Side-chain preferences of a nanobody against an anti-sigma factor antagonist

The target was an anti-sigma factor antagonist from the Terrabacteria group: MAQQMTETSVRPVDNAASVIDILGEITARSEEQLMEAYARASGAETRVVILNFVRLDYMNSGGIGLLVTMLVRANRQKQKLCVYGLNEHYRQIFELTRLDEAIAIYDDEPAAVAGAKAS

The starting nanobody, numbered sequentially like the target, was: EVQLVESGGGLVQAGGSLRLFCAASGFAVRDVVTAWLRQAPGKRREWVALILPSGDTSFAKSVKDRFTISRDNAKNTVSLQMNSLKPEDTAIYFCAKWDFGDDSLDFSWGQGTQVTVSS

In silico complex, binder last:
């Protein structure tokens, strides 16, 4: 049985944007899987990395800390990090902490792709 | 009791410099993400700079190459060096911490310190 509660997949959606699909949980234990997914998503021409949280079952503060680490790395690579599929609970946490200012939140994948390219 | 106290704000002419300090008590700055945010009149609070426990830093595009963030673990302080200040940098600057423990997001911010940049 998987002692790993996090699954990721990486989908290029155009020349400059990749989506990381996340299933299950994001906690501090997710670091290796999440950062490996980021590395696969982050090519030389990648300008936007999009996290798909539609199938996210649970995320704790350690998992959010991993997202902040990813943000720092994306910024150094001159990439934008954005998300979609956050439920209301996690969206409110992002807004309260102002992480939504640094990690743009969209309603769905078409909006995330369009919004990230416009900026 | 967790406390963050900002200081170092003031009135400065455009092109000048200021150094802000955040004195922390009740937690160790080396163990948490510390950030500077700012809020200009009539605008939403925005992210300015952050420093991870690892020492890695990141900056908002509007302040990149003009601001630096540093941490003094012995004095339990975080500072923001602001150079080449512009009138649009006028804001109340807040020091915030995000403690990404496993079970809950814990964050706090101080009362803020006013920075006014005259043209």
């Amino acid at each position: 049985m998987a002692q790993q509660m996090t699954e990721t997949s990486v989908r290029p959606v155009d020349n400059a944007a990749s989506v990381i699909d996340i299933l299950g949980e994001i906690t501090a234990r997710s670091e290796e899987q999440l950062m490996e997914a980021y590395a696969r998503a982050s090519g030389a021409e990648t300008r936007v990395v999009i996290l798909n949280f539609v199938r996210l079952d649970y995320m704790n503060s350690g998992g959010i800390g991993l997202l902040v680490t990813m943000l720092v790395r994306a910024n150094r690579q001159k990439q934008k990090l954005c998300v979609y599929g956050l439920n209301e609970h996690y969206r409110q946490i992002f807004e309260l902490t102002r992480l939504d200012e640094a990690i743009a939140i969209y309603d769905d994948e078409p909006a995330a792709v369009a919004g990230a390219k416009a900026s | 009791e967790v406390q963050l106290v900002e200081s170092g704000g003031g009135l400065v002419q455009a092109g000048g410099s200021l150094r802000l300090f955040c004195a922390a008590s009740g937690f160790a700055v080396r163990d948490v993400v510390t950030a500077w945010l700012r809020q200009a009149p009539g605008k939403r609070r925005e992210w300015v700079a952050l420093i991870l426990p690892s020492g890695d830093t990141s900056f908002a595009k509007s302040v990149k190459d003009r601001f630096t963030i540093s941490r003094d673990n012995a004095k339990n302080t975080v500072s923001l060096q602001m150079n080449s200040l512009k009138p649009e940098d006028t804001a109340i600057y807040f020091c915030a911490k995000w403690d990404f423990g496993d079970d809950s997001l814990d964050f706090s911010w101080g009362q803020g310190t006013q920075v006014t940049v005259s043209s």

All structures were predicted, and every judgment of binding was computed from their interfaces rather than measured.

Variant 1. The first substitution changed leucine 52 to valine in the nanobody's CDR2 loop, where Leu52 had rested against Val72 on a target helix. The variant was predicted to bind more weakly than the starting design, which remained the running best. No reliable binding mode emerged. Valine is also hydrophobic but is one carbon shorter, so it may have fallen short of Val72.

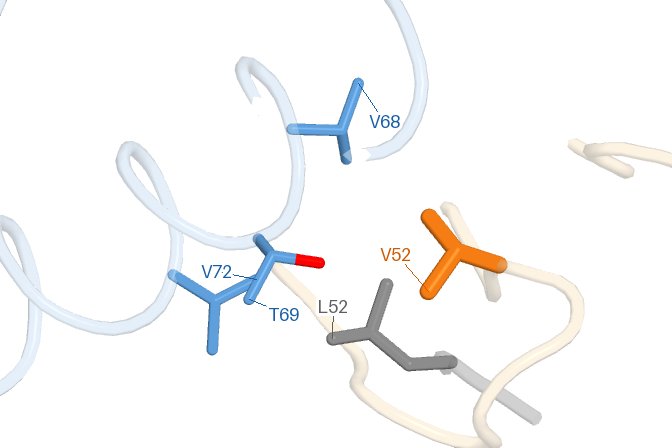
Leucine 52 to valine, with the old side chain in gray, the new one in orange, and target Val68, Thr69 and Val72 in blue. These views use one predicted model apiece and draw its polar contacts as dashes; the discussion ignores those that don't recur across predictions.

Variant 2. The same contact with target Val72 was altered by changing binder leucine 52 to phenylalanine. This substitution was expected to hurt, and the complex could not be modelled with confidence. Phenylalanine has ample reach, but its broad, rigid ring may have fitted poorly in a space that suited leucine.

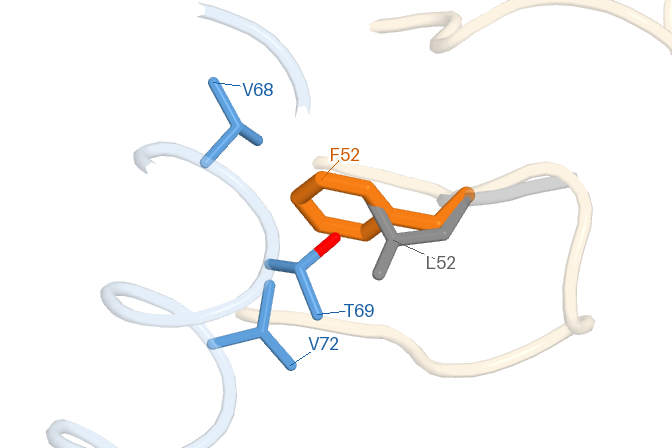
Leucine 52 to phenylalanine, overlaid on the earlier design's pose, with target Val68, Thr69 and Val72.

Variant 3. Further along CDR2, serine 58 was changed to valine. Ser58 had touched target Val72 and formed a hydrogen bond with target Asn75. The result was expected to be a weaker binder than the starting design, and its placement on the target was uncertain. Valine removed the hydroxyl and added a branch next to the backbone, and that bulk may have been hard to fit against the helix.

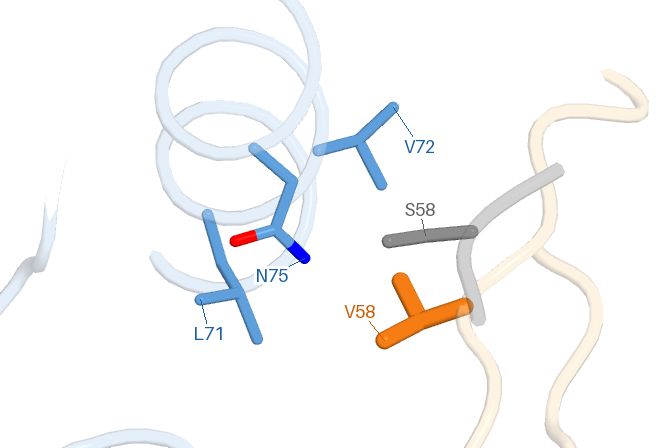
Serine 58 to valine, beside target Leu71, Val72 and Asn75.

Variant 4. In CDR3, phenylalanine 100 was changed to isoleucine. The Phe100 ring had lain across Ser61, Ile64, Gly65 and Val68 of the target. The substitution was predicted to diminish binding, and it left no dependable picture of the complex. A glycine such as Gly65 leaves a shallow hollow on a helix, which a flat ring probably covered better than a branched aliphatic group could.

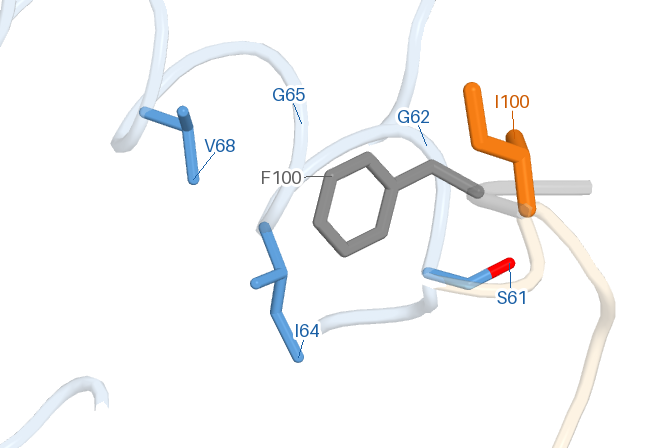
Phenylalanine 100 to isoleucine, overlaid on the earlier design's pose, with target Ser61, Gly62, Ile64, Gly65 and Val68.

Variant 5. Aspartate 56 was changed to glutamate in CDR2, where Asp56 had leaned on target Arg76 and formed a salt bridge with it. This variant was predicted to bind more tightly and became the running best. Glu56 paired with target Arg73 instead. The substitution kept the negative charge and added a methylene group, so the longer side chain may have met this basic stretch of helix with a more comfortable geometry.

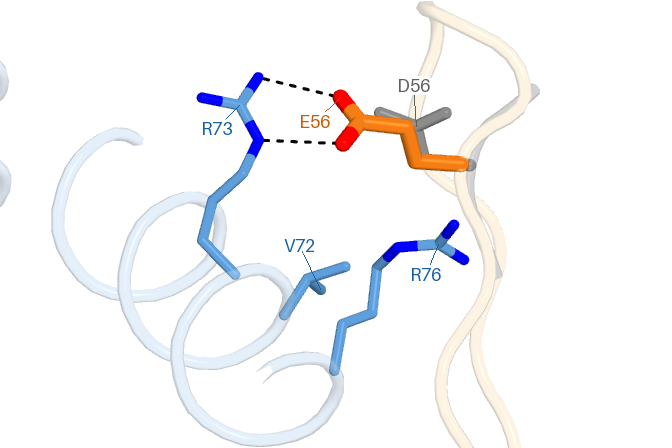
Aspartate 56 to glutamate, with target Val72, Arg73 and Arg76.

Variant 6. With Glu56 carried forward, phenylalanine 107 was changed to methionine in CDR3. Phe107 had sat against target Leu96 and Thr97. A much weaker binder was expected, and the nanobody had no well-defined position on the target. Methionine is nonpolar but narrow and flexible, and it probably could not replace the firm, broad surface of the ring.

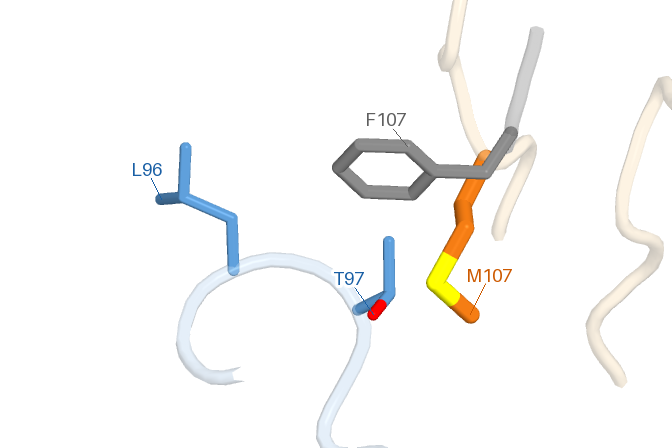
Phenylalanine 107 to methionine, beside target Leu96 and Thr97.

Variant 7. Changing glycine 101 to leucine altered a CDR3 residue that had only grazed target Ser61. The substitution was predicted to diminish binding sharply, with no trustworthy bound arrangement. So faint a contact did not explain the size of the loss. The loop may have needed glycine's backbone freedom beside Phe100, or there may have been no room for leucine.

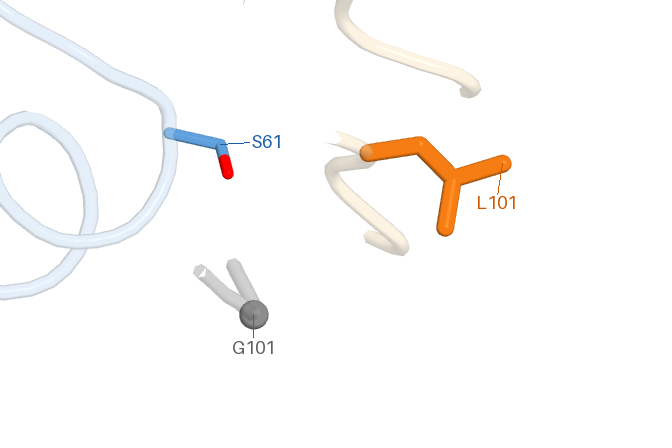
Glycine 101 to leucine, overlaid on the earlier design's pose, with target Ser61.

Variant 8. In CDR2, leucine 52 was changed to arginine at the contact with target Val72. The variant was predicted to bind far more weakly than the running best, and its contacts could not be assigned reliably. A long, charged side chain was probably a poor partner for valine, since burying a charge costs hydration and a nonpolar surface offers little in return.

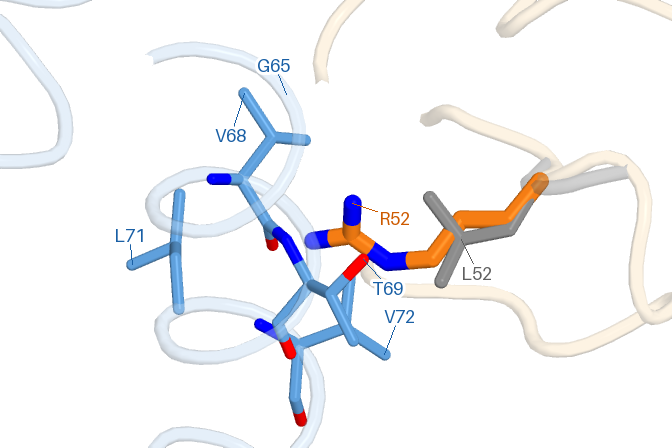
Leucine 52 to arginine, overlaid on the earlier design's pose, with target Gly65, Val68, Thr69, Leu71 and Val72.

Variant 9. Phenylalanine 100 was changed to serine in CDR3. In the running best, Phe100 covered target Ser61, Ile64, Gly65 and Val68, and its backbone formed a hydrogen bond with the backbone of target Gly62. The substitution was expected to hurt badly, and no convincing complex resulted. Serine could in principle have kept the backbone bond, which suggested that the loss lay in the ring's nonpolar packing.

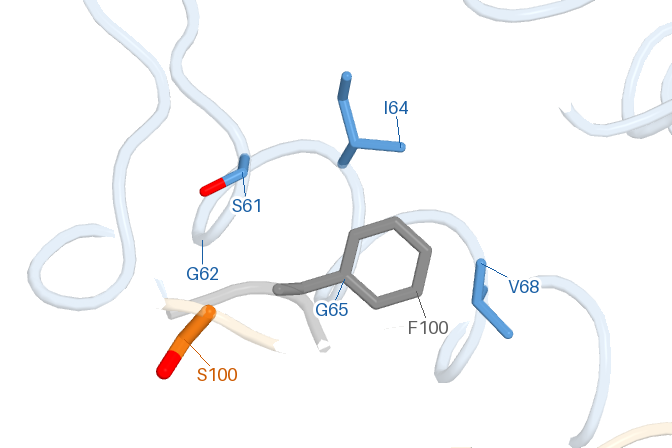
Phenylalanine 100 to serine, overlaid on the earlier design's pose, with target Ser61, Gly62, Ile64, Gly65 and Val68.

Variant 10. Binder leucine 52, the neighbor of target Val72, was changed to isoleucine. Predicted binding was about the same, and the running best kept leucine. Ile52 touched target Thr69 as well as Val72, while the binder's framework residue Leu37 lost its contact with target Arg98. The gain and loss may have offset each other. Set beside valine, phenylalanine and arginine, this isomer of leucine suggested that the position suited an aliphatic side chain of just this size.

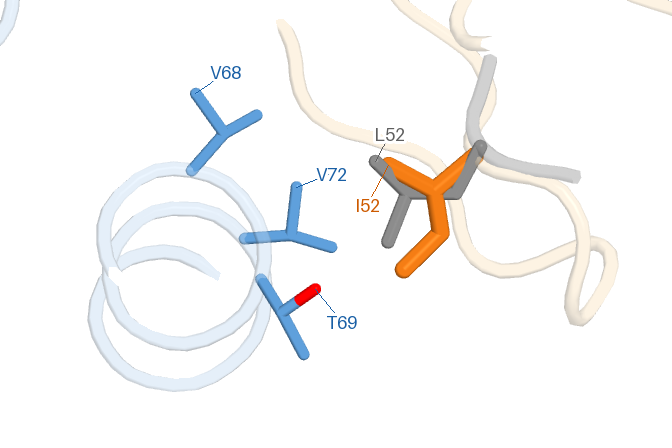
Leucine 52 to isoleucine, with target Val68, Thr69 and Val72.

Variant 11. In CDR3, aspartate 102 was changed to tyrosine. Asp102 had used its backbone to form a hydrogen bond with target Ser61. The variant was expected to be a far weaker binder, and how it would sit on the target was unclear. A backbone contact alone did not account for this, although the large ring might have crowded the loop or altered its shape.

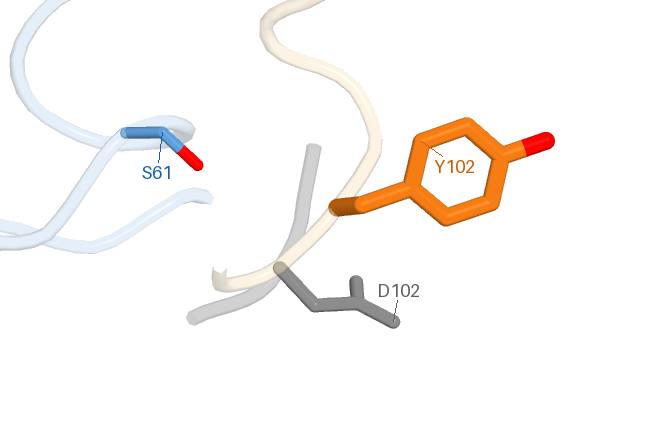
Aspartate 102 to tyrosine, beside target Ser61.

Variant 12. Near the start of CDR3, tryptophan 98 was changed to tyrosine. Trp98 had pressed against target Thr97 and Leu99. The substitution was predicted to boost binding greatly, and it joined Glu56 in the running best. Tyr98 preserved both contacts and added a hydrogen bond to the backbone of Thr97. The smaller ring apparently supplied enough nonpolar surface while placing its hydroxyl within reach of the target's main chain.

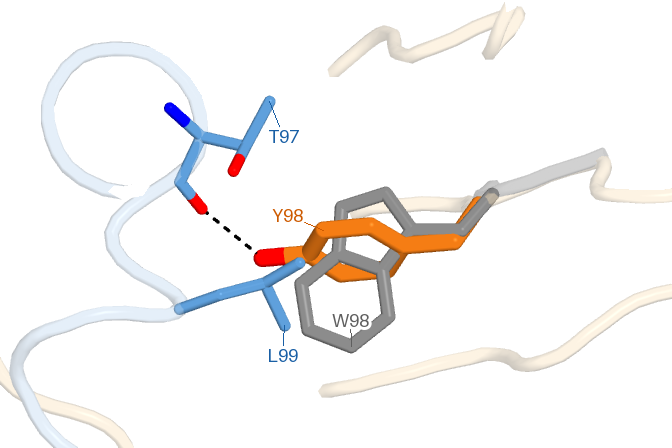
Tryptophan 98 to tyrosine, with target Thr97 and Leu99.

Variant 13. On this new background, serine 58 was changed to aspartate in CDR2. Ser58 still touched target Val72 and shared a hydrogen bond with Asn75. The variant was predicted to bind more weakly and was set aside. Asp58 kept both interactions and also packed against Asn75, but the binder's framework residue Trp47 lost contact with target Glu101. The larger, charged side chain may have been costly to bury, or may have nudged the neighboring framework away.

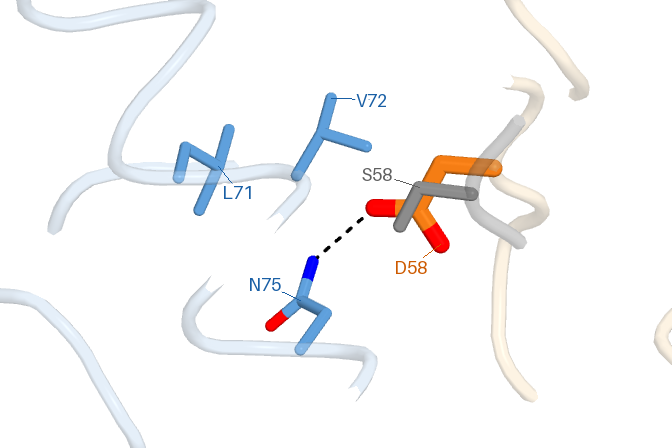
Serine 58 to aspartate, beside target Leu71, Val72 and Asn75.

Variant 14. Binder serine 58, with the same contacts to target Val72 and Asn75, was next changed to alanine. This substitution was expected to help, and it was carried forward with Glu56 and Tyr98. Ala58 gave up the serine's hydrogen bond and nestled against Val72 and Asn75. Elsewhere, binder Trp47 gained a hydrogen bond to the backbone of target Glu101, and the backbone of binder Phe59 gained one to Asn75. Since valine and aspartate had both fared worse than serine, small size seemed to matter most here, perhaps because it let the surrounding surfaces settle together.

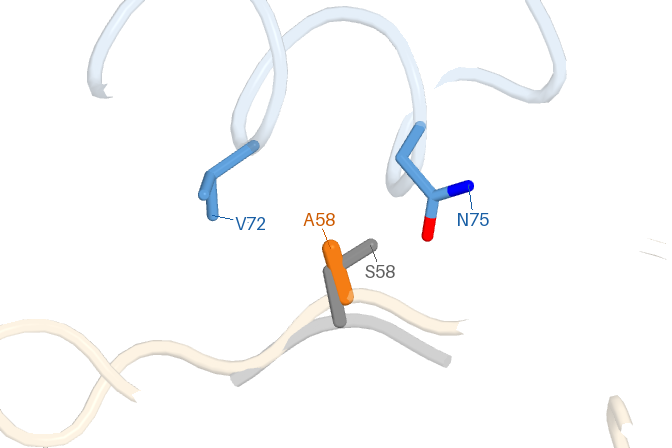
Serine 58 to alanine, with target Val72 and Asn75.

Variant 15. Serine 104 was changed to proline in CDR3, where Ser104 had made only glancing contact with target Ser61. Predicted binding was essentially unchanged, so the running best retained serine. Pro104 likewise just brushed Ser61, while binder Phe100 gained a backbone hydrogen bond to that residue and binder Asp103 came to rest against it. The loop appeared to tolerate proline's rigidity, but the added contacts brought no clear advantage.

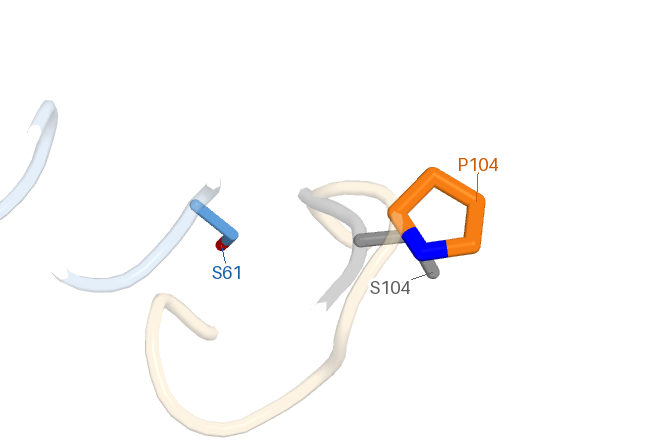
Serine 104 to proline, beside target Ser61.

Variant 16. Changing phenylalanine 100 to tyrosine added a hydroxyl to the CDR3 ring that had covered target Ser61, Ile64, Gly65 and Val68. The variant was predicted to bind much more weakly, and no credible bound structure was obtained. Unlike the hydroxyl of Tyr98, this one may have met a close-fitting surface with no hydrogen-bond partner. Together with isoleucine and serine, it pointed to a preference for a flat, wholly nonpolar ring.

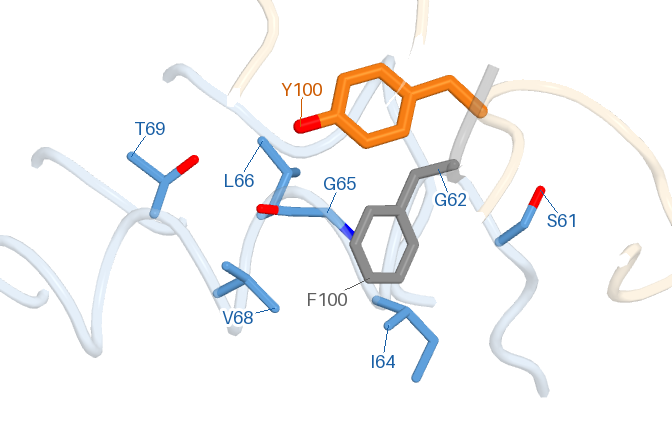
Phenylalanine 100 to tyrosine, with target Ser61, Gly62, Ile64, Gly65, Leu66, Val68 and Thr69.

Variant 17. The substitution of leucine 52 to phenylalanine was repeated, now in the binder carrying Glu56, Ala58 and Tyr98, where Leu52 still lay against target Val72. It was expected to hurt severely relative to this running best, and the binding mode was again unresolved. The substitutions elsewhere had apparently done nothing to make room for a ring at this position.

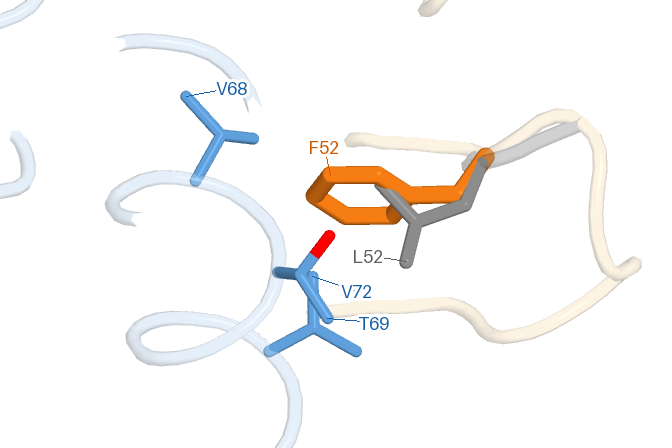
Leucine 52 to phenylalanine, overlaid on the earlier design's pose, beside target Val68, Thr69 and Val72.

The best design overall was variant 14, which combined aspartate 56 to glutamate, serine 58 to alanine and tryptophan 98 to tyrosine. Its interface was modelled with confidence, and it was predicted to bind far more tightly than the starting nanobody.

Its sequence was: EVQLVESGGGLVQAGGSLRLFCAASGFAVRDVVTAWLRQAPGKRREWVALILPSGETAFAKSVKDRFTISRDNAKNTVSLQMNSLKPEDTAIYFCAKYDFGDDSLDFSWGQGTQVTVSS

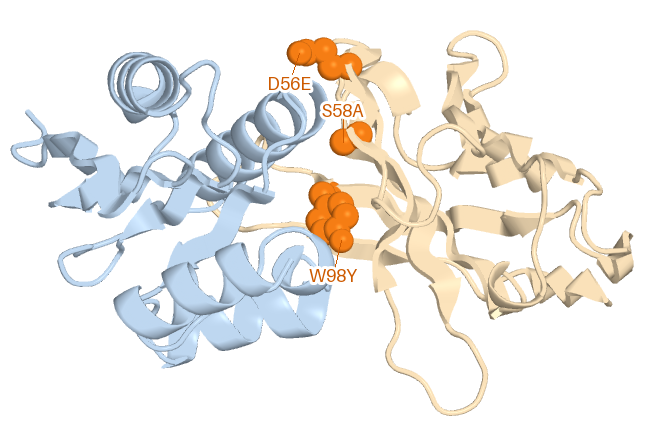
The whole final complex, with the target in pale blue, the binder in pale orange, and the substituted side chains Glu56, Ala58 and Tyr98 as orange spheres.

Against this target, the predictions favored a particular set of aromatic side chains in CDR3. Phenylalanine at position 100 covered the target helix around Gly65, phenylalanine at 107 met target Thr97, and tyrosine at 98 combined packing against Thr97 and Leu99 with a hydrogen bond to the target backbone. The binder's framework extended this surface through Leu37 and Trp109 against target Arg98, Trp47 against Glu101 and Ala102, and salt bridges from Arg44 to Asp100 and Glu101, although these framework positions were never varied.

In CDR2, the predictions favored leucine or isoleucine at 52 against target Val72, and a small alanine at 58 against Val72 and Asn75. Glutamate was preferred to aspartate at 56, though its salt bridge to target Arg73 was not among the final design's contacts, so the reason remained tentative.

The substitutions to avoid, on these predictions, were a shorter, aromatic or positively charged residue at 52, a branched or acidic one at 58, replacement of the phenylalanines at 100 and 107, and bulky residues in place of Gly101 or Asp102. Matching size and shape to each patch of the target appeared to count for more than simply adding contacts.